# Design review: a minibinder against a Bacteroidota helix-turn-helix protein

Target sequence: MASAKFQIERKCEICGKSFIAKTLTSKYCSKNCSQAAYKQRKKEELLDALKREKAARVPKNQPYLSIADATALFDIGRDSLYRLIRNKQIRYYNLGLRMIRICKADLQERFNLRPYDERRKEKQSEVKTYRLEPEDCYTIGEIAKKFGIHDSTVYLHIRKYSIPTRQIGNYVYAPKSEIDNLYKH

Starting binder: SKRLIRMLRRQARYNKKLARVARRVIRELKKVSSRRDQIRILSRLEREMPNELNELFQQVVIERENQ

The target is a helix-turn-helix domain-containing protein from Bacteroidota, or possibly one domain of it. The site spans its strand residues Y93, N94, L95, M99 and R101, and loop residues including Q62, Y64, L97 and R98. The 67-residue binder meets it mainly through helix 3, which covers target L97 to R101, and helix 4, which lies across target Q62, Y64, Y93 and L95.

All structures and binding effects here come from computation, not measurement. Each candidate makes swaps in the incumbent, the best binder so far, and is compared with it.

## 1. L29→I + L42→A + E46→D

Where L29→I + L42→A + E46→D is made, predicted affinity falls sharply. In the starting binder, L29 on helix 2 touches target L97. On helix 3, L42 covers target L97 and M99, while E46 forms a salt bridge with target R101. The candidate has no reliable placement. Alanine removes hydrophobic bulk and aspartate shortens the acid's reach, so either could contribute. The starting design stays.

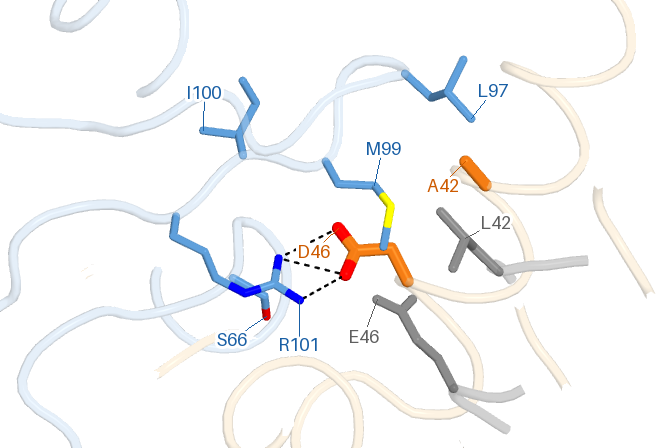
L42→A and E46→D near target L97, M99 and R101, with old side chains gray, new ones orange and target residues blue. Each close-up shows one of several predicted models, with close polar atoms joined by dashes; only those that persist from model to model count as bonds in the text.

## 2. R35→Y + E46→V

The computed verdict on R35→Y + E46→V is greatly reduced binding. Binder R35, on helix 3, only grazes target L97 and R98. Valine cannot keep the salt bridge to target R101, a plausible cost, but the model finds no convincing arrangement and the tyrosine cannot be judged separately. Both swaps are dropped.

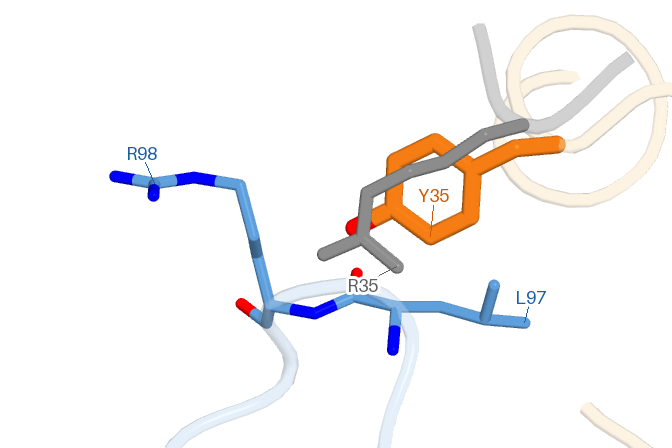
R35→Y beside target L97 and R98.

## 3. L4→S + V60→K

The model says L4→S + V60→K weakens the interface. Binder L4, on helix 1, brushes target L95 and L97, and V60, on helix 4, rests against target L95. Both swaps put polar groups beside these leucines, which may explain the loss, though the candidate's placement is too uncertain to tell. The incumbent stands.

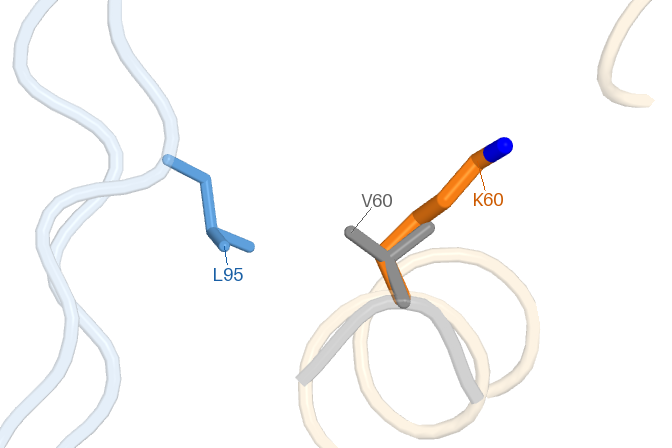
V60→K beside target L95.

## 4. R35→W + L42→I

R35→W + L42→I probably gives a better binder, by prediction. Tryptophan packs against target L97 and R98, which arginine only skimmed. Its broad ring plausibly suits both, without setting one positive charge beside another. Binder I42 keeps target L97 but loses M99. On helix 4, binder I62 and E65 gain packing with target Y64, while V60 leaves target L95. The pair is carried forward.

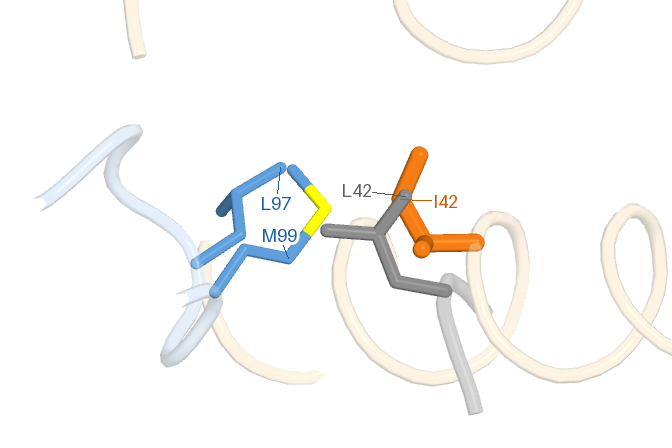
L42→I beside target L97 and M99.

## 5. I62→K

I62→K likely makes the binder tighter than the incumbent, according to the model. The isoleucine, on helix 4, leans on target Y64, whereas lysine has no lasting contact with the target. The contacts do not explain the gain, though lysine may suit a largely exposed helix position. This candidate becomes the incumbent.

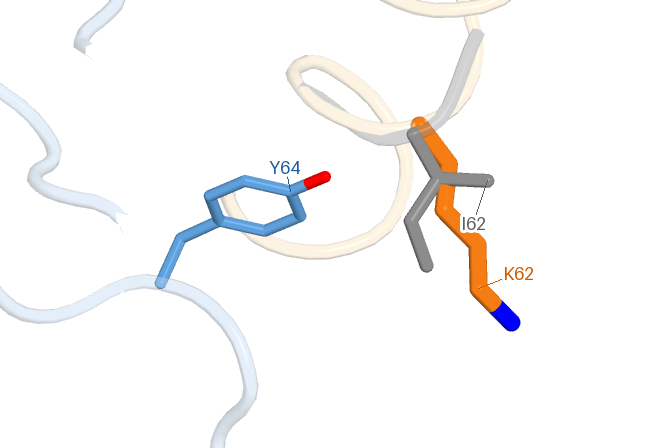
I62→K beside target Y64.

## 6. L4→I + Q58→L

With L4→I + Q58→L, the binder is expected to bind much less tightly. Binder Q58, on helix 4, lies against target Q62 and Y64 and hydrogen-bonds to the Y64 backbone. Leucine has no polar group to offer and touches only target P63. Binder position 4, by now against target L97 and M99, keeps only M99. The missing hydrogen bond is a reasonable suspect, but it is not isolated. Neither swap is kept.

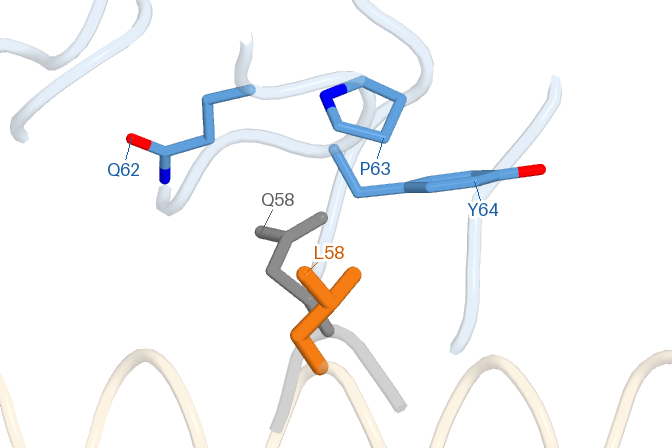
Q58→L beside target Q62, P63 and Y64.

## 7. L29→Y + E46→L

Where L29→Y + E46→L is made, modelled affinity drops steeply, and no dependable complex emerges. Tyrosine may crowd the spot where binder L29 meets target L97, and leucine cannot pair with the charge of target R101 as E46 does. The two effects cannot be separated, and the incumbent stays.

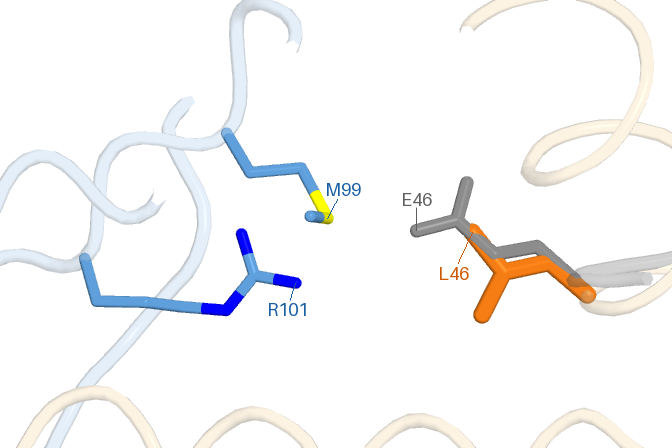
E46→L near target M99 and R101, with the variant laid onto the earlier design's pose.

## 8. Q38→L + I42→A

The predicted verdict on Q38→L + I42→A is much weaker binding. On helix 3 of the incumbent, Q38 sits against target L97, and I42 lightly touches target L97 and M99. The candidate cannot be placed with confidence. As in candidate 1, alanine at 42 may leave a gap, but again it has company. Both swaps are discarded.

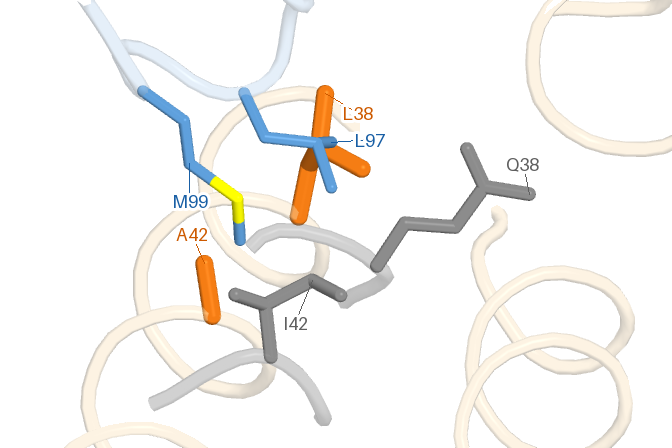
Q38→L and I42→A beside target L97 and M99.

## 9. L29→Y + Q58→M

The model says L29→Y + Q58→M severely weakens the interface, leaving the binding geometry unresolved. Methionine is close to glutamine in size but lacks the amide to bond with the backbone of target Y64. Tyrosine again replaces the leucine touching target L97, and could equally be responsible. The incumbent is unchanged.

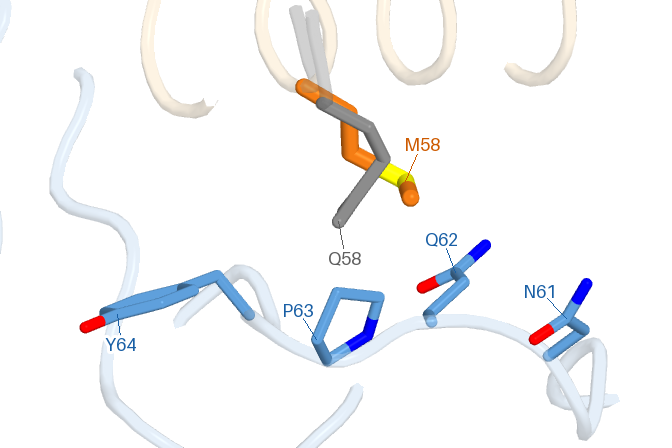
Q58→M beside target N61, Q62, P63 and Y64.

## 10. W35→I + Q38→F + Q58→W

W35→I + Q38→F + Q58→W is predicted to give a far worse binder. The swaps remove the ring covering target L97 and R98, add a different ring beside target L97, and replace the amide at target Y64 with a bulky indole. With no trustworthy placement, the loss cannot be assigned to any one. None is retained.

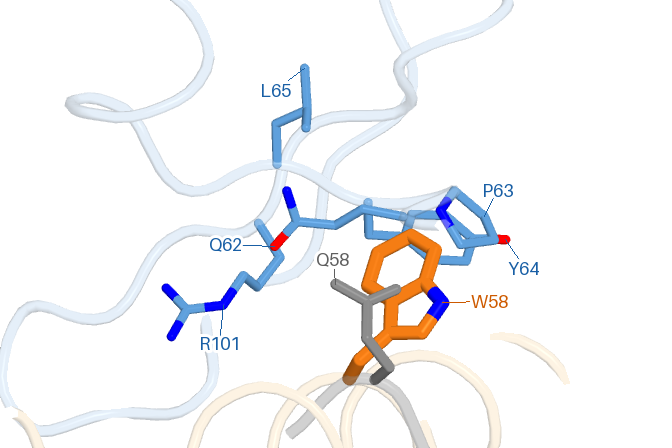
Q58→W near target Q62, P63, Y64 and R101, with the variant laid onto the earlier design's pose.

## 11. K30→E + R64→M + E65→A

K30→E + R64→M + E65→A likely makes a tighter binder, as modelled. At the end of helix 4, binder position 64 trades a hydrogen bond to the target N94 backbone for packing against target Y93 and L95. Binder A65 stays on target Y93 but gives up glutamate's hydrogen bond to target Y64. Position 30, on helix 2, has no steady target contact either way, and binder L4 loses target M99.

Nonpolar side chains may suit this tyrosine and leucine surface better than charged ones, though the credit belongs to the set. All three swaps enter the incumbent.

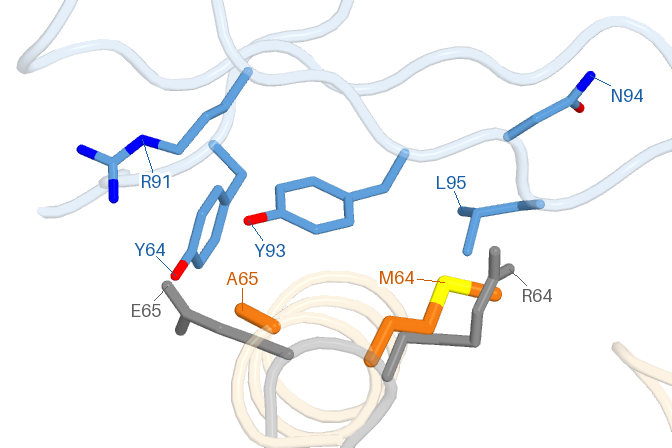
R64→M and E65→A near target Y64, Y93, N94 and L95.

## 12. I42→F + E46→R

With I42→F + E46→R, the binder is expected to bind less tightly. Phenylalanine adds target L97 to the M99 contact that I42 now makes. Binder W35 also gains target L97, while V60 slips off target L95. Binder E46 only grazes target M99 and R101 in this incumbent, and arginine grazes M99 alone. Repulsion from R101 or crowding by the ring could outweigh the added packing. The pair is set aside.

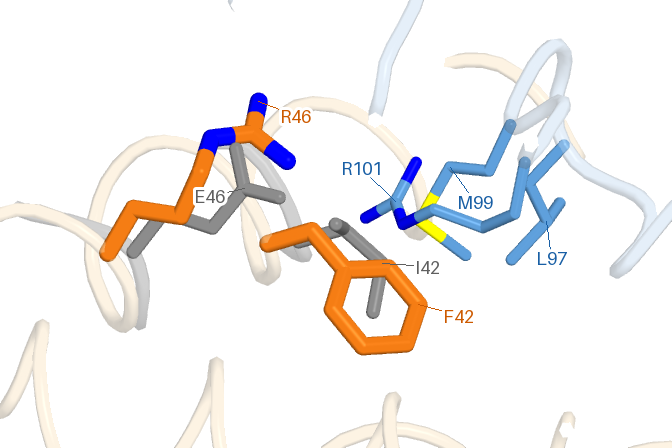
I42→F and E46→R beside target L97, M99 and R101.

## 13. N54→I

Where N54→I is made, computed affinity falls a long way. Binder N54, on helix 4, hydrogen-bonds to target Q62. Isoleucine cannot, and the candidate has no settled position on the target. Because the swap comes alone, it is good evidence that this edge of the site prefers a polar partner. N54 stays.

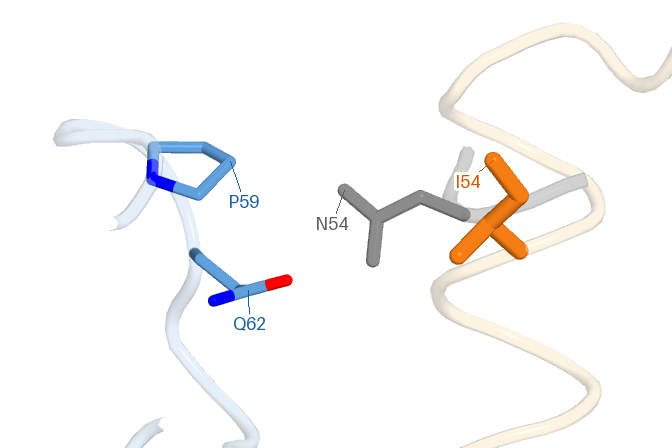
N54→I near target P59 and Q62, with the variant laid onto the earlier design's pose.

## 14. V61→W

The modelled verdict on V61→W is sharply reduced binding. Binder V61, on helix 4, nestles among target Y64, Y93, L95 and R101. Tryptophan instead meets target Y92, Y93 and N94, and the whole binder shifts. Binder L4 gains target L95, and W35 leaves target R98 to touch G96 and hydrogen-bond to the L97 backbone. Binder Q38 and I39 both lose target L97. The pocket appears too small for the ring, so valine stays.

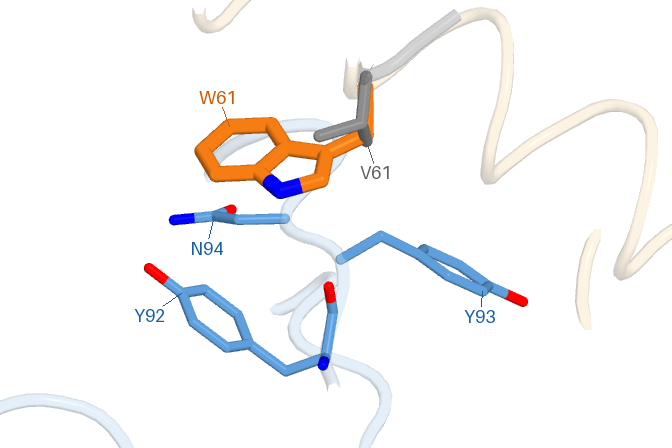
V61→W near target Y92, Y93 and N94, with the old binder laid onto the new pose.

## 15. Q38→L

The model says Q38→L greatly weakens the interface. Leucine still touches target L97, but its binder neighbour I39 loses both target L97 and R98. The swap may disturb how helix 3 sits on this loop, despite the apparent hydrophobic match. It could also account for candidate 8 without any effect from alanine. Q38 is retained.

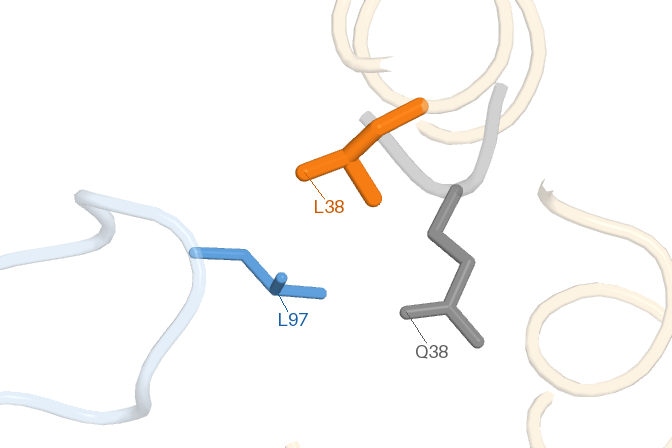
Q38→L beside target L97.

## 16. I42→L

I42→L is predicted to be a roughly neutral change. Restoring leucine adds target L97 to the M99 contact, while binder V60 loses target L95. The two isomers seem interchangeable here, which hints that W35 supplied the gain in candidate 4, although the background has since changed. The incumbent keeps I42.

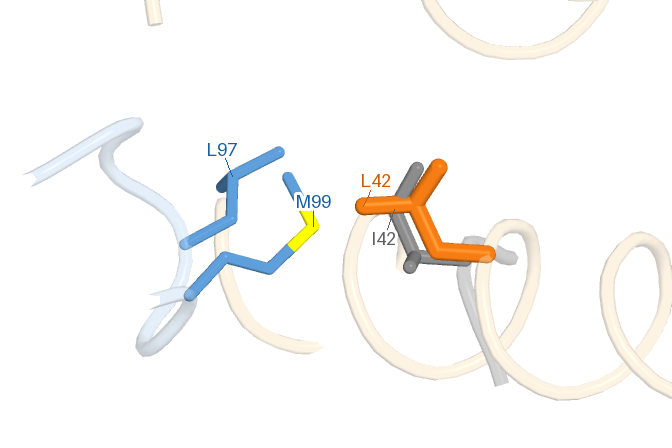
I42→L beside target L97 and M99.

## What this target wants

The best design is candidate 11, carrying K30→E + R35→W + L42→I + I62→K + R64→M + E65→A. It is predicted to bind far better than the start, with a confidently modelled interface.

Final binder: SKRLIRMLRRQARYNKKLARVARRVIRELEKVSSWRDQIRIISRLEREMPNELNELFQQVVKEMANQ

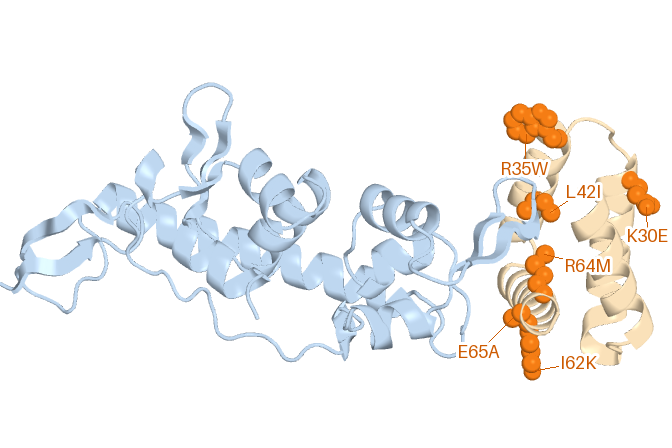
The final complex, with the target pale blue, the binder pale orange and side chains that differ from the start as orange spheres.

On helix 4, the predictions favor a compact hydrophobic residue, V61, in the pocket formed by target Y64, Y93, L95 and R101. Binder F57, never varied, covers target L95 and M99. Binder V60, M64 and A65 extend the nonpolar surface over target Y93 and L95, while binder position 62 does better as lysine than as isoleucine. The polar edge favors amides: binder N54 for target Q62, and Q58 for the target Y64 backbone, though Q58 is never changed alone.

On helix 3, they favor W35 against target R98, Q38 and I39 against target L97, and isoleucine or leucine at 42 against target M99. Keeping binder E46 and L29 is prudent, but the evidence comes only from combined swaps, and the final design lacks the salt bridge to target R101.

The clearest things to avoid are a large ring at binder position 61, isoleucine in place of the hydrogen-bonding N54, and leucine at 38. In these predictions, added hydrophobicity does not help when it displaces existing contacts.